# Mutations in a minibinder against Cx9C motif-containing protein 4

A tyrosine sits in a loop between two helices of the target, mitochondrial Cx9C motif-containing protein 4 from leotiomyceta, offering both an aromatic face and a hydrogen-bonding hydroxyl. An 83-residue minibinder is modelled against this loop and the surface beside it. All structures and binding effects described here are computed predictions, not measurements.

Target sequence: MGEMEKDLQTDPPCHPRACAIQNCIQRNNYNEEKCRKEVDALYECCNAFYEKQGVNASTVSCPKYSLLKLKMQQRAKGIS

Starting binder: NSKLSEGEKRALIKIIVRGMREAADEVEGFPRGMLRFLANDLQRAYKAGDFERAKRAIRAAYRMFEEETPEELKRRIREYIAQ

This is the structural model for those sequences.
Amino acid sequence: MGEMEKDLQTDPPCHPRACAIQNCIQRNNYNEEKCRKEVDALYECCNAFYEKQGVNASTVSCPKYSLLKLKMQQRAKGIS
Amino acid sequence: NSKLSEGEKRALIKIIVRGMREAADEVEGFPRGMLRFLANDLQRAYKAGDFERAKRAIRAAYRMFEEETPEELKRRIREYIAQ
Repeated sequence: MGEMEKDLQTDPPCHPRACAIQNCIQRNNYNEEKCRKEVDALYECCNAFYEKQGVNASTVSCPKYSLLKLKMQQRAKGIS
Repeated sequence: NSKLSEGEKRALIKIIVRGMREAADEVEGFPRGMLRFLANDLQRAYKAGDFERAKRAIRAAYRMFEEETPEELKRRIREYIAQ
């Protein structure tokens, strides 16, 4: 079983990845740059969530779909 | 003179905490929770007089949530970070 499949099955979906960001931020004295991998991992899970459940679905662990797409596009360009 | 006094820093932190909470109220999901988390830490930094911790929390909010925050709040954040 892959890590993504496990994280899509939590309640709420993607919750462990949202928690991982918060923990990373605290551990690193709020230096967000050290937590880029955790943020990217959340966005990957959120994208898979919307692919499976539809773009009008929601989970408290994820941004709205339109905002997710903007964030992922910006991060793919290396802006954030 | 672009440097802020300690009193000015304290006043600006309070403005930014309120702004972050108001921005959180306008969004759903992860950004809402994370903006509230960062605002709470910023408030703790304010109470402790820890302006460097405040700067780190404010910078994190700015870098993570630029799209979620109103321009007025971003202007206030930039004012603090420039110190």

At the start, the binder's second helix touches that tyrosine, target Tyr30, and extends to target Ile21 and Leu42. Its third helix and the following loop meet target residues including Asn29, Glu33 and Lys71. Each design is compared with the parent sequence, meaning the best one so far.

## Met34Val

Does Met34Val strengthen predicted binding to the target? No, predicted binding gets much weaker.

Binder Met34, in the second helix, rests against target Gln22 and Ile25. With valine, the binder cannot be placed reliably. A short, beta-branched side chain probably reaches less far and suits the helix less well.

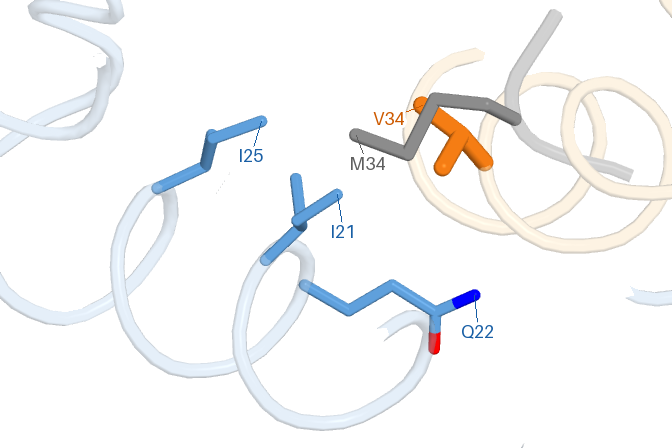
Met34Val, with the old side chain in gray, the new one in orange, and target Ile21, Gln22 and Ile25 in blue. Here and below, any dashes link polar atoms that lie close in one sampled model; the text follows the consensus of the predictions, so the two can differ.

## Phe30Gly

True or false: Phe30Gly would cost the binder some of its predicted binding. True, and the computed loss is large.

Binder Phe30, also in the second helix, nestles among target Ala18, Ile21, Leu42, Ser61 and Cys62, while its backbone hydrogen-bonds to those of target Val60 and Cys62. Glycine yields no trustworthy complex, plausibly because it leaves this largely nonpolar pocket empty.

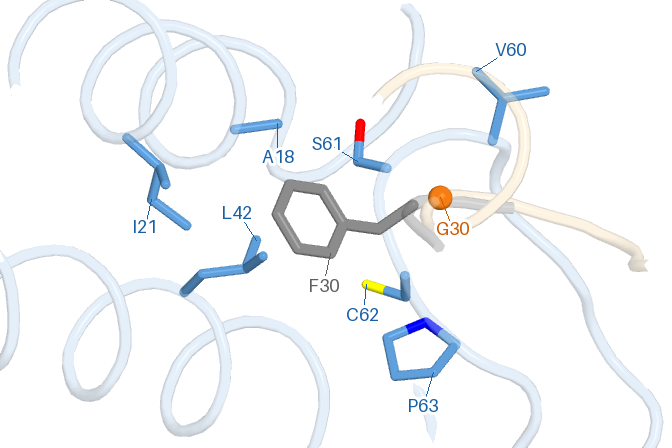
Phe30Gly with target Ala18, Ile21, Leu42 and Val60 through Pro63.

## Glu66Leu

Does Glu66Leu compromise modelled recognition of the target? Yes, recognition is predicted to suffer badly.

Binder Glu66 lies in the loop after the third helix and only grazes target Lys71. The leucine design has no dependable bound arrangement, a result that so slight a contact does not explain.

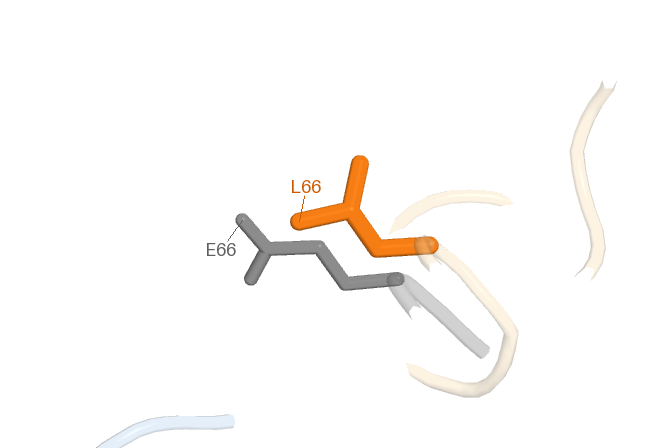
Glu66Leu, with no target residue near enough to draw.

## Phe37Ala

Would Phe37Ala be expected to leave the target bound more firmly than the parent sequence does? No, the prediction is less firmly.

In the second helix, binder Phe37 lies against target Gln22 and Gln26, whereas alanine merely brushes target Gln22 and Tyr30. Binder Glu67 gains contact with target Leu67, but binder Phe30 loses its packing and hydrogen bond with target Cys62, and binder Pro31 leaves target Pro63. Trimming the side chain may shift how the helix sits.

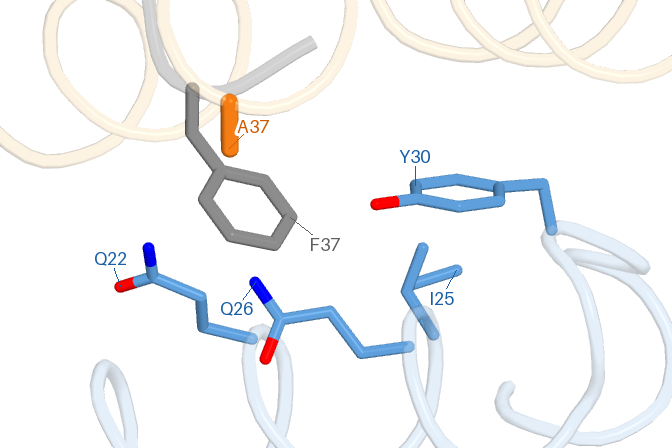
Phe37Ala with target Gln22, Ile25, Gln26 and Tyr30.

## Glu68Asp

Is Glu68Asp likely to strengthen computed binding? No, it is predicted to weaken it greatly.

Binder Glu68, in the loop, leans on target Leu67 and forms a salt bridge with target Lys71. Aspartate keeps the charge but is one methylene shorter, and no convincing complex emerges. This suggests that charge is insufficient without reach.

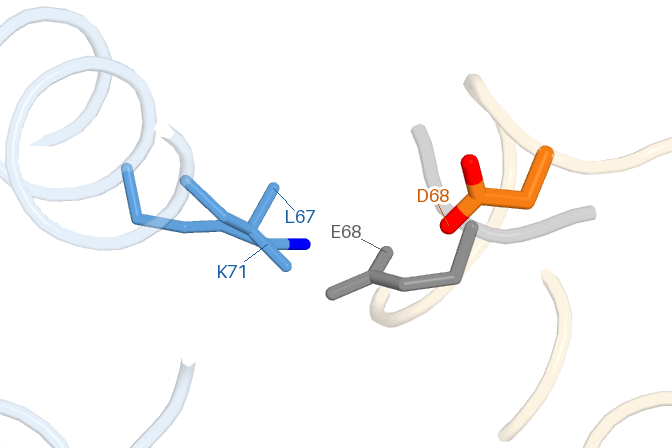
Glu68Asp overlaid on the parent sequence's pose, with target Leu67 and Lys71.

## Arg56Asn

Should Arg56Asn go into an affinity-maturation round? Yes; it is predicted to boost binding, and it joins the parent sequence.

Binder Arg56, in the third helix, lies along target Asn29 and hydrogen-bonds to its backbone. Asparagine settles against target Tyr30 instead, while binder Phe30 loses contact with target Ser61. A compact side chain may fit beside the tyrosine more comfortably than a long, flexible, charged one.

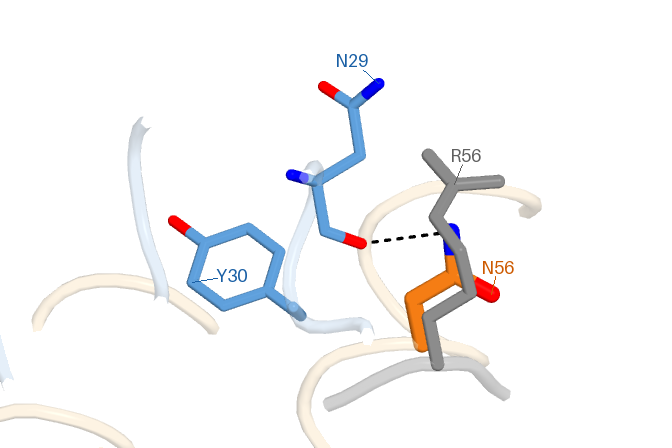
Arg56Asn with target Asn29 and Tyr30.

## Phe65Pro

Does Phe65Pro strengthen the binder's modelled hold on the target? No, binding is predicted to be far weaker.

Binder Phe65, in the loop, makes only glancing contact with target Lys71, yet the proline design cannot be positioned with confidence. Proline may distort the backbone next to binder Met64, which hydrogen-bonds to that lysine, or the lost ring may support the binder's own fold.

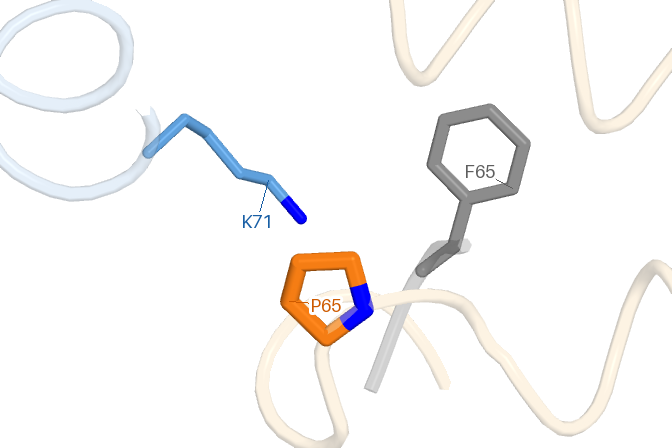
Phe65Pro overlaid on the parent sequence's pose, with target Lys71.

## Glu66Pro

True or false: Glu66Pro would cost the binder some of its predicted binding. False; it gains predicted binding and is carried forward with Arg56Asn.

In this parent sequence, binder Glu66 has no lasting target contact, and proline just skims target Lys71, so contacts do not account for the gain. Proline may stiffen the loop in a useful shape, something leucine at this position would not do.

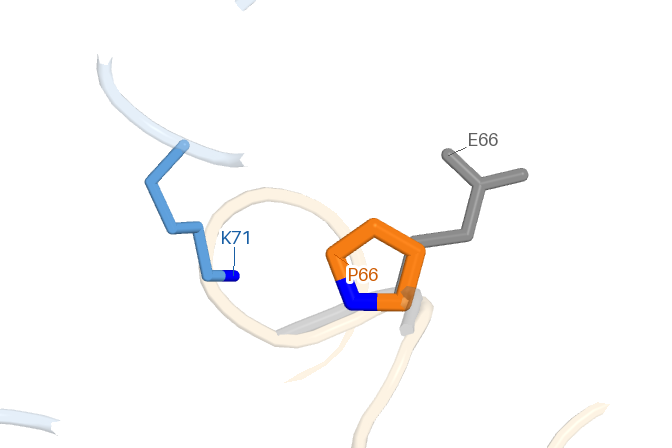
Glu66Pro with target Lys71.

## Phe37Asn

Does Phe37Asn compromise modelled recognition of the target? No, predicted recognition is essentially unaffected, and the parent sequence keeps Phe37.

The ring's packing against target Gln22 and Gln26 dwindles to a light touch on Gln22. However, binder Asn56 and Ala57 gain contact with target Tyr30, and binder Met64 with target Ile25. These gains may compensate. Alanine was tested in a different parent sequence, so the two replacements are not directly comparable.

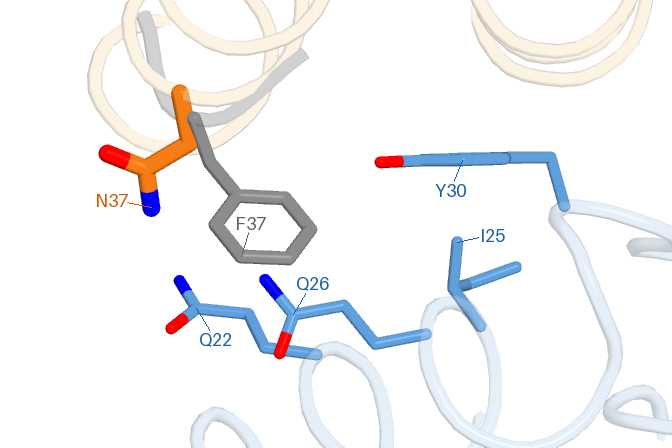
Phe37Asn with target Gln22, Ile25, Gln26 and Tyr30.

## Phe30Gly alongside Arg56Asn and Glu66Pro

Would Phe30Gly be expected to leave the target bound more firmly than the current parent sequence does? No, the prediction is far less firmly.

This time a complex is modelled, and glycine keeps the backbone hydrogen bonds to target Val60 and Cys62. The ring's packing disappears, as do binder Met34's contact with target Ile25 and binder Glu67's hydrogen bond to target Gln74. Backbone pairing apparently cannot make up for an empty pocket.

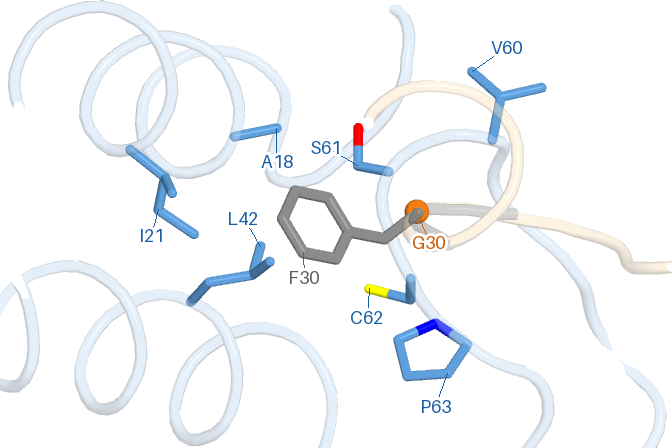
Phe30Gly with target Ala18, Ile21, Leu42 and Val60 through Pro63.

## Phe30Leu

Is Phe30Leu likely to strengthen computed binding? No, it is expected to weaken it sharply.

Leucine still reaches target Ile21 and Leu42, but loses the packing against target Ala18 and Cys62 and the backbone bonds to target Val60 and Cys62. Binder Met34 also leaves target Ile25. Hydrophobicity alone seems insufficient in a pocket that may need a broad, flat ring.

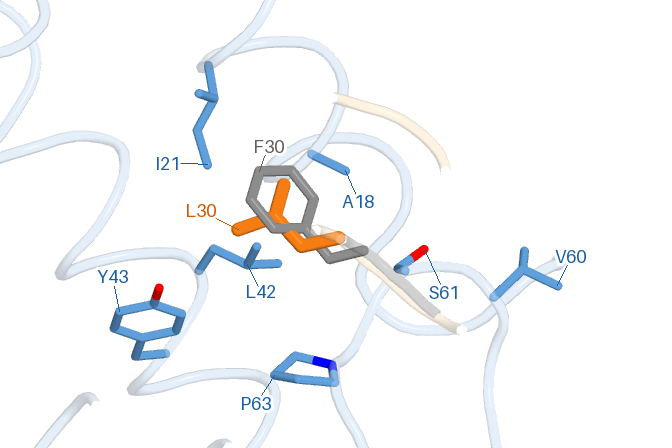
Phe30Leu with target Ala18, Ile21, Leu42, Tyr43, Val60, Ser61 and Pro63.

## Asp41Gly

Should Asp41Gly go into an affinity-maturation round? Yes; it boosts predicted binding and enters the parent sequence.

Binder Asp41, in the second helix, presses against target Tyr30 and hydrogen-bonds to it, while glycine hardly reaches it. In exchange, binder Arg53 now meets that tyrosine and hydrogen-bonds to target Asn29, and binder Phe30 regains target Ser61. Glycine usually destabilizes helices, but here it may make room and avoid the cost of stripping water from a carboxylate.

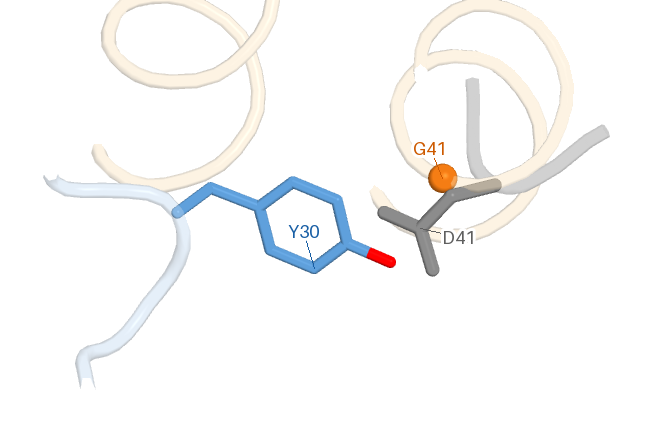
Asp41Gly with target Tyr30.

## Asn56Ala

Does Asn56Ala strengthen predicted binding? No, computed binding stays about the same, and the parent sequence keeps Asn56.

Binder Asn56 now both touches target Tyr30 and hydrogen-bonds to the backbone of target Asn29. Alanine keeps only the tyrosine contact. Elsewhere, binder Phe30 loses target Ser61 and binder Phe37 loses target Tyr30. Compact packing at binder position 56 thus seems to matter more than the hydrogen bond, which arginine also makes.

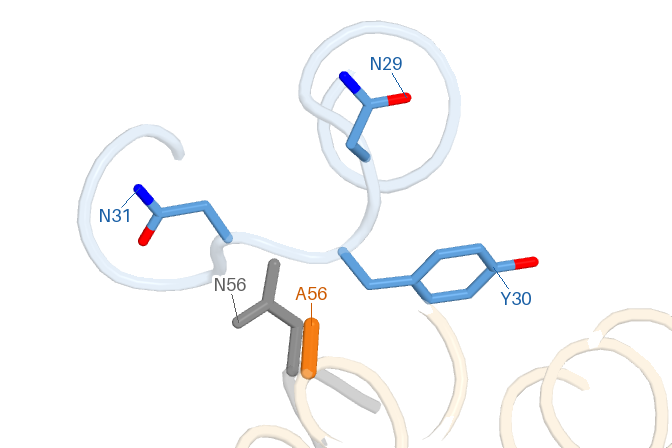
Asn56Ala with target Asn29, Tyr30 and Asn31.

## Ala11Arg

True or false: Ala11Arg would cost the binder some of its predicted binding. False; predicted binding is retained at about the same level, and the parent sequence is unchanged.

Binder position 11 lies in the first helix, where neither alanine nor arginine makes persistent contact with the target. The added bulk and charge probably stay clear of the interface.

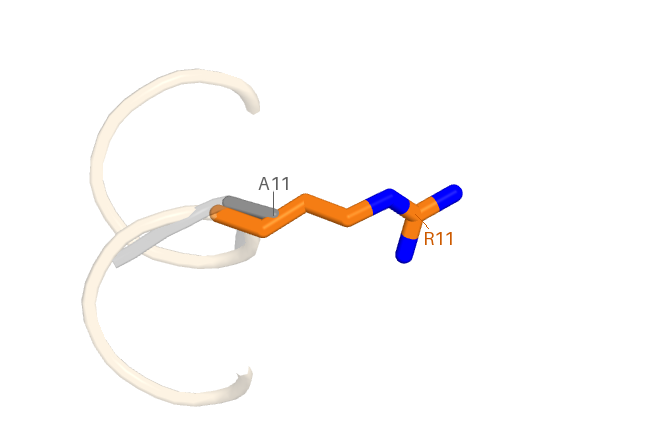
Ala11Arg, with no target residue near enough to draw.

## Glu67Pro

Does Glu67Pro compromise modelled recognition of the target? Yes, predicted recognition is compromised.

Binder Glu67, in the loop, rests on target Leu67 and Leu70 and forms a salt bridge with target Lys71. Proline keeps only the Leu70 contact. The lysine's backbone hydrogen bonding moves from binder Met64 to binder Arg63 and Phe65, binder Glu68 leaves target Leu67, and binder Arg63 approaches the like-charged target Arg36. The lost salt bridge and the rearrangement probably both contribute.

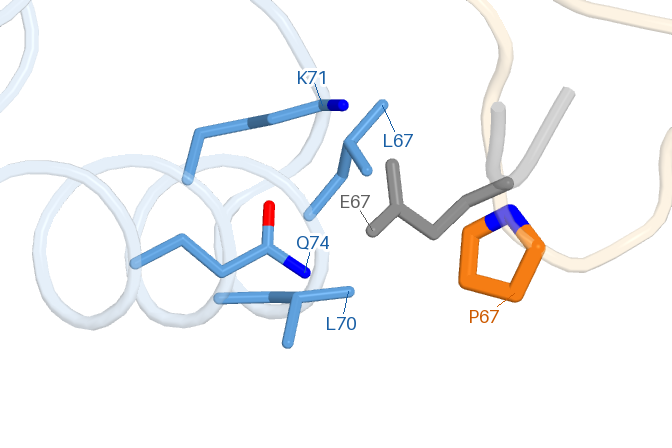
Glu67Pro with target Leu67, Leu70, Lys71 and Gln74.

## Phe30Trp

Would Phe30Trp be expected to leave the target bound more firmly than the parent sequence does? No, the prediction is about as firmly, so binder Phe30 stays.

Tryptophan preserves the backbone hydrogen bonds and most pocket contacts, trading target Ala18 for target Tyr43. Binder Met64 gains target Ile25, while binder Met34 loses target Gln22. Set beside glycine and leucine, this suggests that the pocket prefers an aromatic ring and can accommodate a larger one.

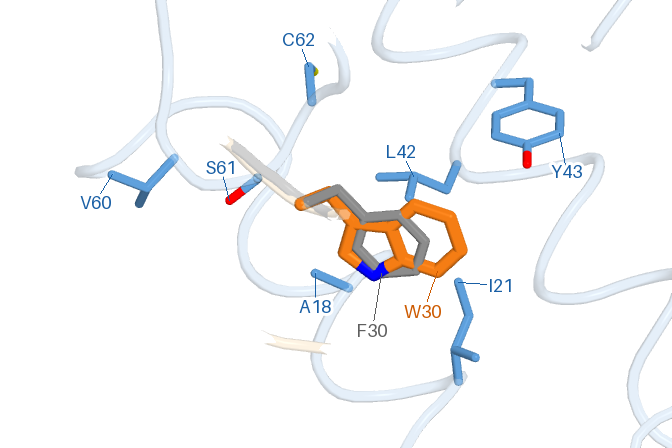
Phe30Trp with target Ala18, Ile21, Leu42, Tyr43 and Val60 through Cys62.

## What this target wants from a binder

The best design overall carries Asp41Gly, Arg56Asn and Glu66Pro, and is predicted to bind far better than the starting binder.

Final sequence: NSKLSEGEKRALIKIIVRGMREAADEVEGFPRGMLRFLANGLQRAYKAGDFERAKNAIRAAYRMFPEETPEELKRRIREYIAQ

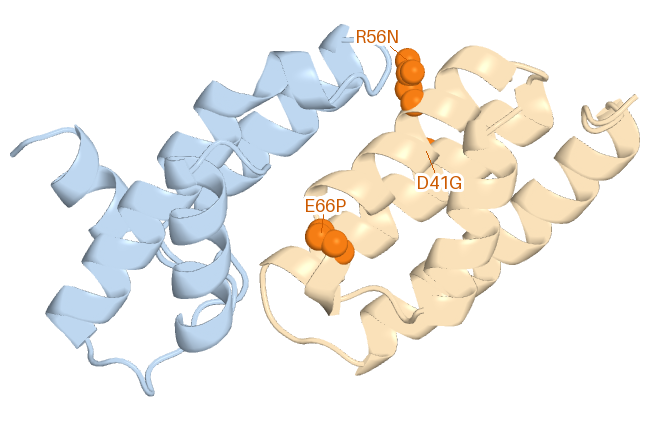
The whole final complex, with the target in pale blue, the binder in pale orange and the side chains that differ from the start as orange spheres.

The predictions favor an aromatic side chain, phenylalanine or tryptophan, at binder position 30, filling the pocket at target Ile21 and Leu42 while its backbone pairs with target Val60 and Cys62. Nearby, they favor long, flexible methionine at binder position 34. Binder position 37 accepts phenylalanine or, in the one setting tested, asparagine.

Around target Tyr30, they favor small residues: glycine at binder position 41 and asparagine or alanine at 56. In the final model, binder Phe37, Leu38, Arg53, Asn56 and Ala57 gather around this tyrosine. Facing target Leu67, Leu70 and Lys71, the predictions favor glutamates at binder positions 67 and 68, which supply both packing and salt bridges, preceded by proline at 66.

In the binder, the predictions argue against glycine or leucine at 30, valine at 34, alanine at 37, leucine at 66 and aspartate at 68. They also call for exact placement of proline, which is favored at 66 but disfavored on either side, at 65 and 67.